# Designing a minibinder against aminoglycoside 2'-N-acetyltransferase

An arginine projects from a helix of aminoglycoside 2'-N-acetyltransferase from Mycobacteriales, offering both a hydrocarbon stem and a charged tip. That helix and a neighbouring strand formed the site for a 64-residue minibinder. Every structure and binding effect described here was computed, and none was measured.

Target sequence: MLRAFLFDAFDGDFTDSDFDHCLGGVHVFADDTVGIVGHASVVQRQLIVGQTVLRAGYVEAVAVASRRRREGIGDAVMARVDDIVVGAYDLGALGASDDGRPLYRRRGWEPWRGPLGVLTPDGVRPTVDDEDSILVLRTPTHRYLDTMQPLICDPRAGSAW

Starting binder: MKRQRELKVYNKKGKLVYYYDSEDEDDEIIDAKIFETKGDKWVLIVIINYKTGSKTIRIKKLKK

Here is the predicted structure of the unmutated complex.
């Protein structure tokens, strides 16, 4: 049910790896009388900012049914995501599509400006292809992050971000 | 012992405005509330699945 919804919402551009990335955390669903019309998940990652390791609520698989867009469903889903991040994590982070970026920006998610990378056994590997797509949400306990510092994610199978 | 898997919400006039019933016997509704945003009322429920350990939040806009 969720896999099929996500596959359709991303116009078939949604791999098994993408699906695996949204598991293991908290799912937020928006429903109507027919079924799922919105989704986002928050999964825990470890992100490094400068010399500090932070517990991140990493947002995956943000989707609204194409027939139901521009009805406030995405905003309502992200309101719950924001609450999860603020209540349970040091920061939020997500890789923004062009379509989703205005929603996240209106909710206070801001672009990370510094270099991006992933931690590997051989050290940090730059992830330059993801620059400009990573947005973060500050939390009350970590309000003063310098977004010009390197942001390094923990490794996972599939895409780093 | 029965897990709470069903929820009905009625408005002040006694009309049923929300119904949820999980088909997964391992689900339990552990919290529910109404919130309002931009002039719309929403129900929010929190569900735990005891087989998988998943936590899920479901929201639905209530009809006026």
């Amino acid at each position: 049910m969720l896999r099929a919804f996500l596959f359709d919402a991303f116009d078939g551009d949604f791999t098994d790896s993408d699906f695996d990335h949204c598991l293991g955390g908290v799912h937020v669903f928006a429903d109507d009388t027919v079924g799922i019309v919105g989704h986002a998940s928050v999964v825990q990652r470890q992100l490094i900012v400068g010399q500090t390791v932070l517990r991140a609520g990493y947002v995956e698989a943000v989707a609204v049914a194409s027939r139901r867009r521009r009805e406030g469903i995405g905003d309502a889903v992200m309101a719950r995501v924001d609450d999860i991040v603020v209540g349970a994590y040091d920061l939020g982070a997500l890789g923004a599509s062009d379509d989703g970026r205005p929603l996240y920006r209106r909710r206070g998610w801001e672009p990370w400006r510094g270099p991006l990378g992933v931690l590997t056994p051989d050290g940090v590997r730059p992830t330059v292809d993801d620059e400009d797509s990573i947005l973060v949400l500050r939390t009350p306990t970590h309000r003063y992050l310098d977004t010009m510092q390197p942001l390094i994610c923990d490794p996972r199978a599939g895409s780093a971000w | 012992m029965k897990r709470q898997r069903e929820l009905k919400v009625y408005n002040k006039k006694g009309k049923l405005v929300y119904y949820y019933d999980s088909e997964d016997e391992d689900d339990e509704i552990i919290d529910a509330k109404i919130f309002e945003t931009k002039g719309d009322k929403w129900v929010l429920i929190v569900i735990i699945n005891y087989k998988t350990g998943s936590k899920t939040i479901r929201i639905k806009k209530l009809k006026k």

The binder's fifth strand paired with the target's strand through backbone hydrogen bonds to His27, Phe29 and Asp31. Each step was compared with the reference, the best design up to that point.

## Step 1: W42Y

Trp42, on the binder's fourth strand, rested against the target's Ala76. Swapping it for tyrosine caused a large predicted loss, and the binder could no longer be placed reliably. The smaller, more polar ring may have covered this helix surface poorly.

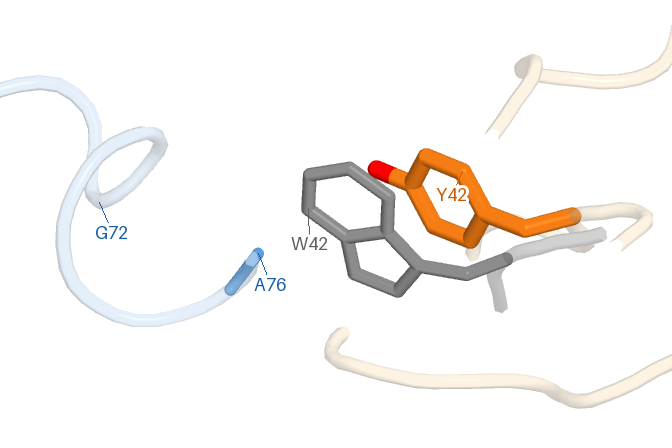
W42Y, with the old side chain in gray, the new one in orange, and target Gly72 and Ala76 in blue. Each close-up shows one of several predicted models, with close polar atoms joined by dashes; only those that persist from model to model count as bonds in the text.

## Step 2: T37N

Thr37, on the binder's third strand, had no lasting contact with the target. With asparagine there, predicted binding was stronger, and this design became the reference. Asn37 hydrogen-bonded to target Asp75 and touched Ala76, probably because its amide reached farther than threonine's hydroxyl.

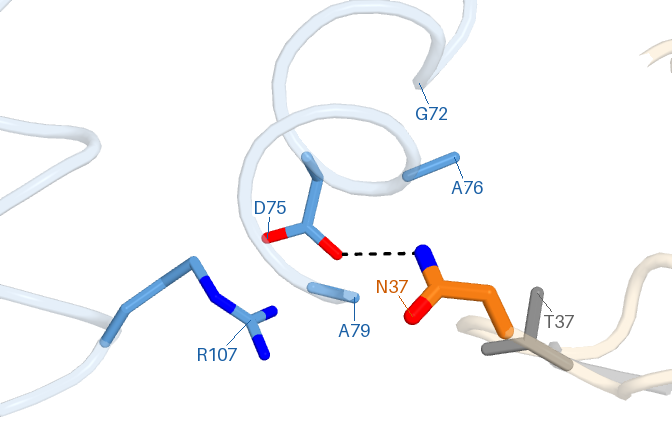
T37N beside target Asp75, Ala76 and Ala79.

## Step 3: L44F, I59A, K61R

Binder Leu44 touched target Arg80, Ile59 nestled among target Ala30, Ala76, Val77 and Arg80, and Lys61 hydrogen-bonded to the backbone of target Glu71. The swaps were predicted to impair binding greatly. Phe44 and Arg61 kept those contacts, but Ala59 retained only its backbone pairing. An emptied hydrophobic pocket was a plausible cause, although Arg61 also approached the like-charged target Arg68.

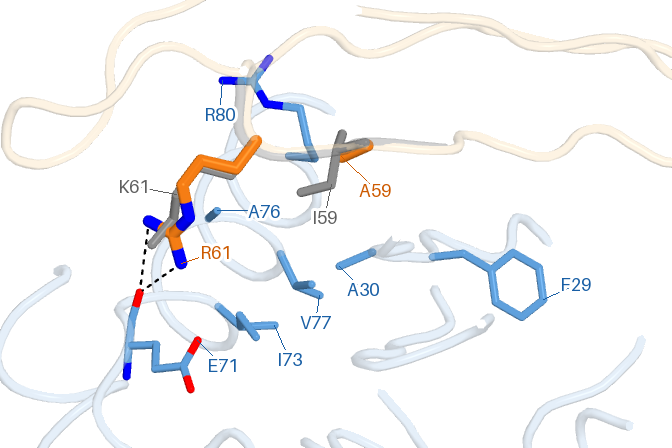
I59A and K61R with target Ala30, Glu71, Ala76, Val77 and Arg80.

## Step 4: N37Y, R58L, I59F

These swaps replaced the binder's Asn37, partner of target Asp75, its pocket-filling Ile59, and its Arg58, which lay against target Phe29 and formed a salt bridge with Asp31. Predicted binding was far weaker. The binder moved to another surface, with Tyr37 and Phe59 around target Thr120 and Pro121 and Leu58 unengaged. Pocket crowding and the missing charge could both have contributed.

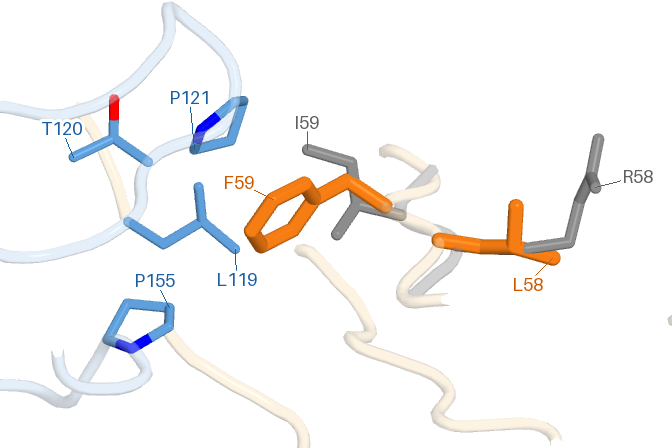
I59F and R58L near target Leu119, Thr120, Pro121 and Pro155, with the old binder overlaid on the new pose.

## Step 5: I57V

Ile57, on the binder's pairing strand, touched target Val26, Val28 and Ile84. Shortening it to valine left predicted binding about the same, so the reference stood. Val57 kept the backbone bonds and the Val28 contact, suggesting that the extra reach was dispensable.

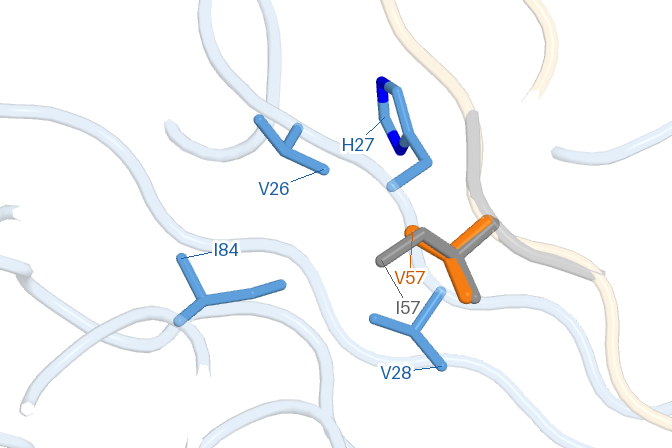
I57V among target Val26, His27, Val28 and Ile84.

## Step 6: I57V, R58Y, K60Q

The same shortening accompanied swaps at binder Arg58, which bridged to target Asp31, and Lys60, which leaned on target Asp32. A large predicted loss followed. Tyr58 still met target Phe29, and Gln60 hydrogen-bonded to Asp31, but the salt bridge was gone. Since I57V alone was tolerated, removing positive charge beside these aspartates seemed the likelier cause.

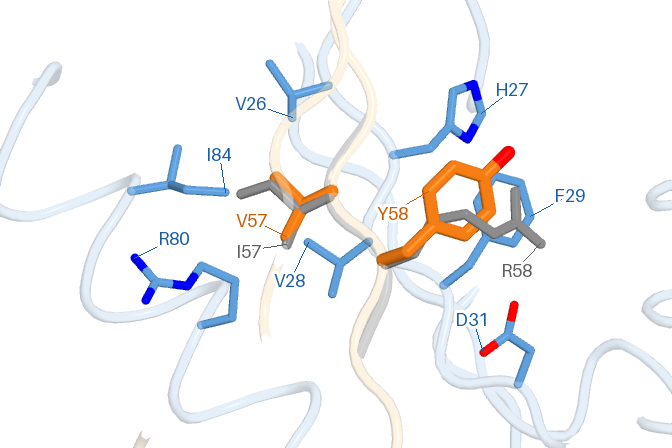
I57V and R58Y alongside target Val28, Phe29 and Asp31.

## Step 7: N37Y, K51L, K63P

Binder Asn37 contacted target Asp75 and Ala76, whereas the binder's loop residues Lys51 and Lys63 had no regular partners. Predicted binding was essentially unchanged, and the swaps were not kept. Tyr37 lay along the target helix and hydrogen-bonded to Asp75 and Arg107, while Leu51 and Pro63 stayed free. Lost contacts with target Ile73 and Arg80 may have offset the additions.

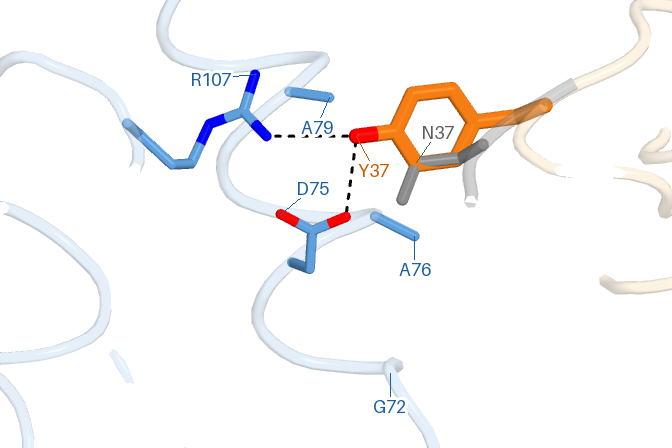
N37Y with target Asp75, Ala76, Ala79 and Arg107.

## Step 8: W42Y

The tyrosine swap recurred, now in a reference whose Trp42 touched target Ile73 as well as Ala76. Predicted binding was much weaker, and no dependable pose emerged. Having Asn37 in the binder apparently could not compensate for losing the broad indole ring.

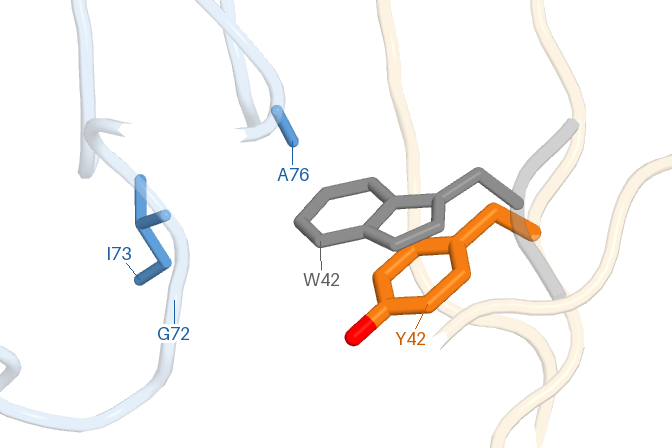
W42Y next to target Gly72, Ile73 and Ala76.

## Step 9: N37D, K38M, I59V

Binder Asn37 and Lys38 both met target Asp75, and Ile59 occupied the pocket between the target's strand and helix. Together the swaps produced a large predicted loss. Asp37 put a negative charge beside Asp75, Met38 disengaged, and Val59 no longer reached target Ala76 or Val77. Repulsion and looser packing were both plausible causes.

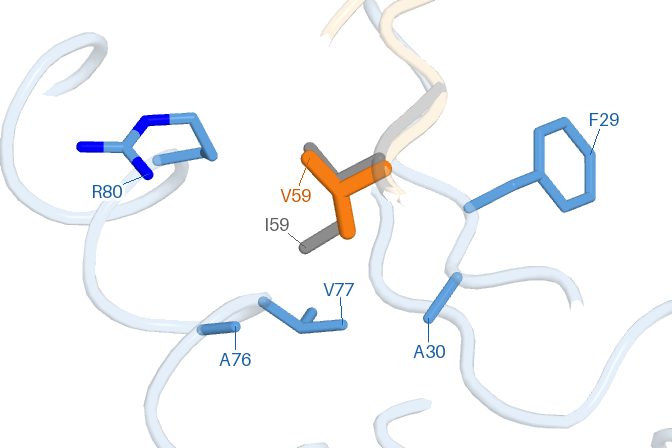
I59V among target Ala30, Ala76, Val77 and Arg80.

## Step 10: W42P

Proline replaced the binder tryptophan that covered target Ile73 and Ala76. This was predicted to impair binding severely, and the binder's placement became uncertain. Like tyrosine, proline offers less surface than tryptophan, and its lack of a backbone NH may also have disturbed the strand.

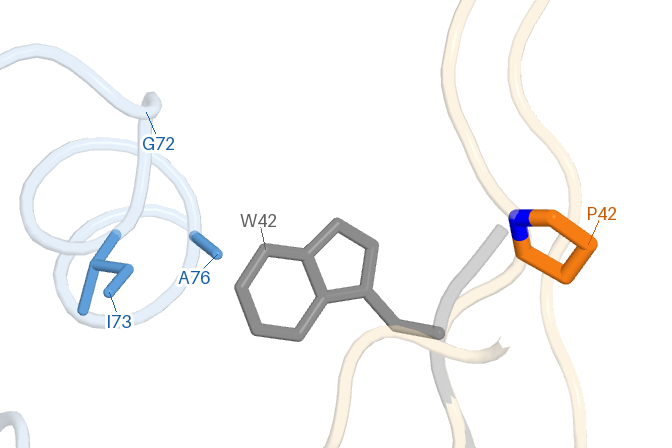
W42P beside target Gly72, Ile73 and Ala76.

## Step 11: I59W

Binder Ile59, enclosed by target Ala30, Ala76, Val77 and Arg80, became tryptophan. Predicted binding was far weaker, with no trustworthy arrangement of the complex. The ring was probably too bulky to fit while the strands stayed paired.

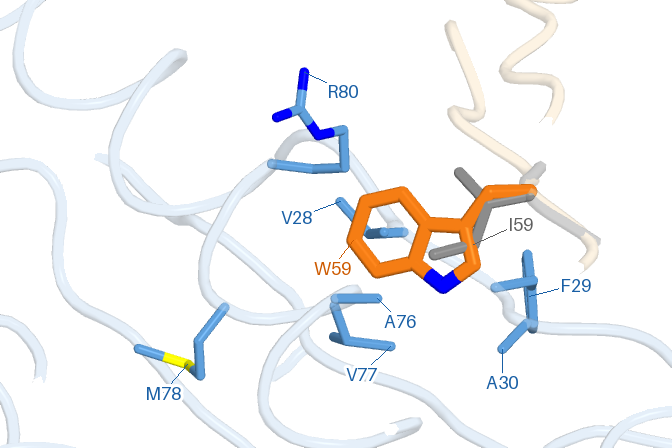
I59W overlaid on the earlier design's pose, near target Ala30, Ala76, Val77 and Arg80.

## Step 12: F35Y, K38W, R58H

The binder's Phe35 touched target Arg80, its Lys38 touched target Asp75, and its Arg58 bridged to target Asp31. The result was a large predicted loss. All those partners were retained, with Trp38 and His58 hydrogen-bonding to their respective aspartates, so the contacts explained little. Trading a salt bridge for a mostly neutral histidine may have contributed.

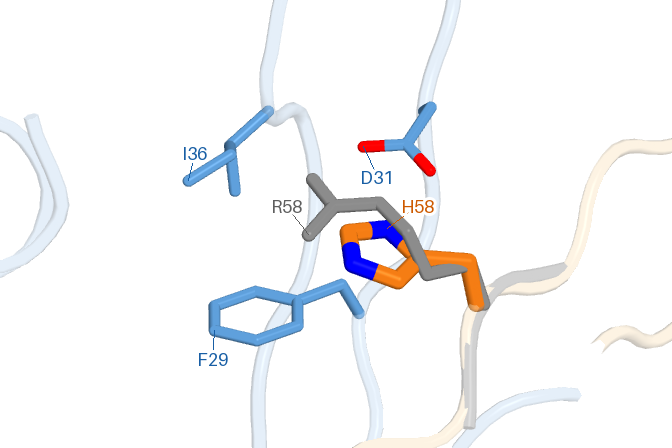
R58H with target Phe29, Asp31 and Ile36.

## Step 13: N37Q, R58T, K61G

Binder Asn37, Arg58 and Lys61 made polar links to target Asp75, Asp31 and Glu71, respectively. Replacing them made predicted binding much weaker and left no reliable pose to inspect. Lost positive charge or a strand loosened by glycine might have been responsible, but no swap could be singled out.

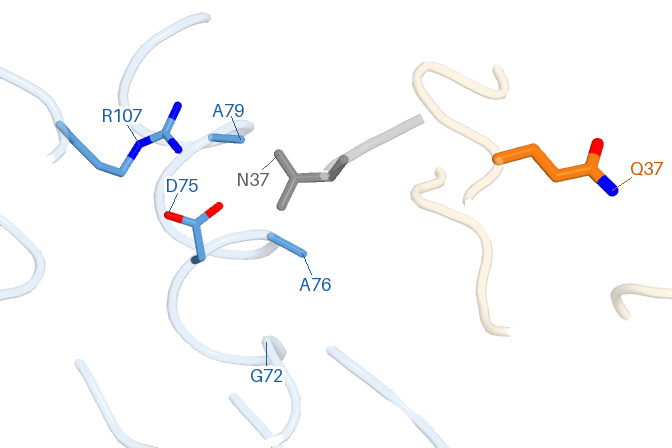
N37Q overlaid on the earlier design's pose, near target Asp75, Ala76 and Arg107.

## Step 14: R58E

This swap reversed the charge of binder Arg58, which contacted target Phe29 and Asp31. The predicted loss was large. The binder adopted a different pose, in which Glu58 had no consistent partner. Repulsion from Asp31 probably disfavoured the original arrangement, in keeping with the earlier losses whenever this arginine was among the residues replaced.

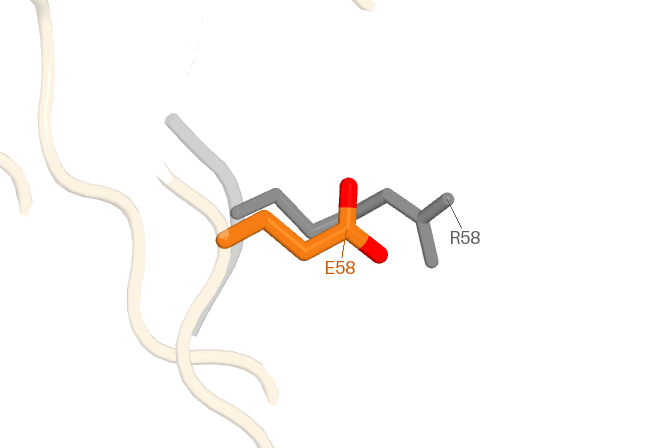
R58E, with the old binder overlaid on the new pose and no target residue near enough to draw.

## Step 15: K38N, L44S, I57V

The binder's Lys38, in a loop, touched target Asp75; its Leu44, on the fourth strand, met target Arg80; and its Ile57 lay against target Val26, Val28 and Ile84. The swaps were predicted to improve binding, and all entered the new reference.

Asn38 hydrogen-bonded to Asp75, Ser44 hydrogen-bonded to Arg80 while still resting against it, and Val57 touched Val28 and Arg80. Small polar groups plausibly suited these charged target residues, though their separate contributions were not resolved.

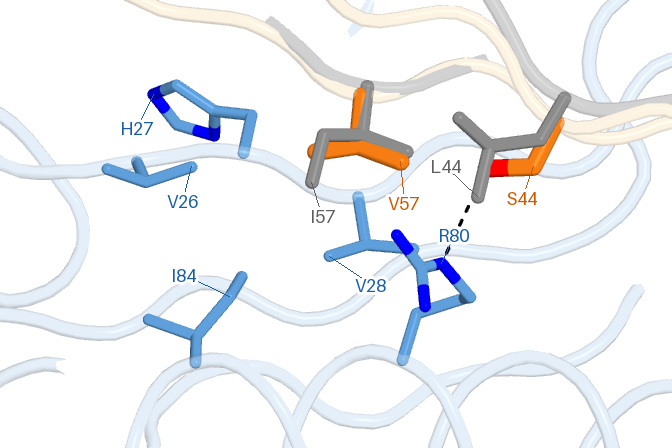
I57V and L44S with target Val26, Val28, Arg80 and Ile84.

## Step 16: K33R, K55I, T56D

Binder Lys33 sat near the like-charged target Arg80, while binder Lys55 and Thr56 touched target Val26 and Phe29, respectively. Predicted binding held roughly level, and the reference was retained. Each replacement kept its neighbour, and Ile55 also made a backbone bond to target His27. These positions seemed fairly tolerant.

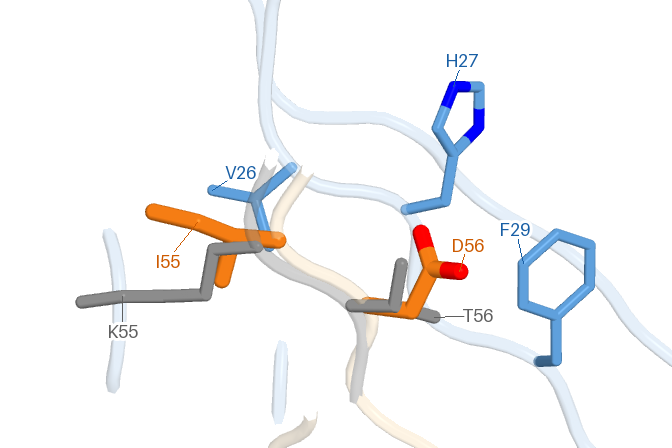
K55I and T56D alongside target Val26, His27 and Phe29.

## Step 17: N37Y, S44L, V57I

Binder Asn37 and Ser44 hydrogen-bonded to target Asp75 and Arg80, respectively, and Val57 touched target Val28 and Arg80. After the swaps, predicted binding was weaker. Tyr37 and Ile57 made broader contacts, but Leu44 could not hydrogen-bond to Arg80, and links to target Ile73 and Glu71 disappeared. Because the same exchanges at 37 and 57 had appeared in neutral steps, losing the serine was the leading suspect.

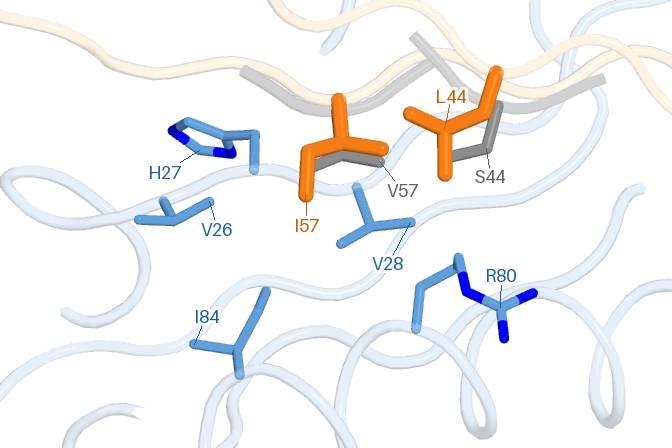
V57I and S44L near target Val26, Val28, Arg80 and Ile84.

## Step 18: T56V, V57I, I59V

Along the binder's pairing strand, Thr56 met target Phe29, Val57 met target Val28 and Arg80, and Ile59 filled the pocket. The combination gave a predicted loss. Val56 kept its contact and Ile57 reached farther, but Val59 lost target Ala76 and Val77, as in step 9, and binder Ser44 parted from Arg80. Either separation could have mattered.

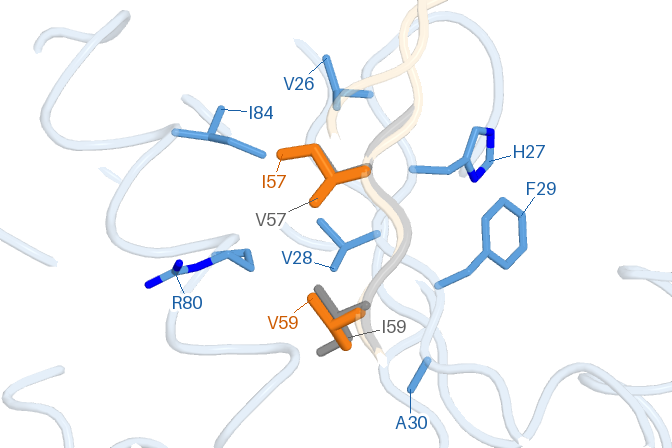
V57I and I59V with target Val28, Ala30, Arg80 and Ile84.

## The final design

The best design came from step 15 and carried T37N, K38N, L44S and I57V. Its predicted binding was far stronger than that of the starting binder, and its interface was modelled with confidence.

Final binder: MKRQRELKVYNKKGKLVYYYDSEDEDDEIIDAKIFENNGDKWVSIVIINYKTGSKTVRIKKLKK

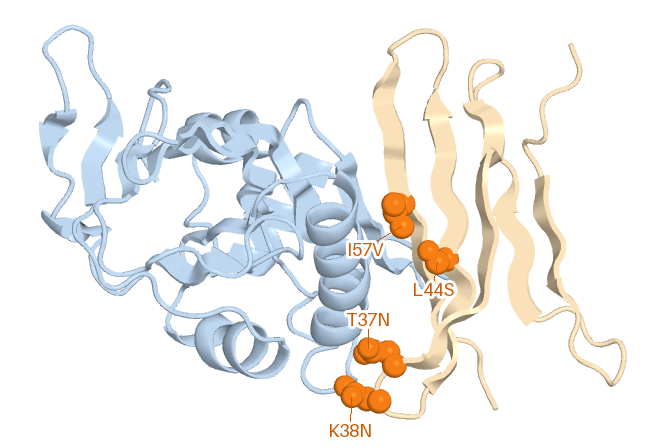
The final complex, with the target in pale blue, the binder in pale orange, and side chains changed from the start as orange spheres.

## What this target wants

The predictions favoured a binder strand paired with the target's His27, Phe29 and Asp31. On that strand they preferred isoleucine at 59, sized for the hydrophobic pocket, and arginine at 58, facing target Asp31. Either valine or isoleucine served at 57.

Against the target helix, they favoured tryptophan at binder position 42, covering target Ile73 and Ala76. Small hydrogen-bonding residues suited the helix's charges: asparagines at 37 and 38 for target Asp75, and serine at 44 for target Arg80, although Asn38 and Ser44 were tested only in combinations.

The predictions argued against replacing binder Trp42, shrinking or enlarging Ile59, removing the charge of Arg58, or placing acidic side chains opposite target Asp31 or Asp75.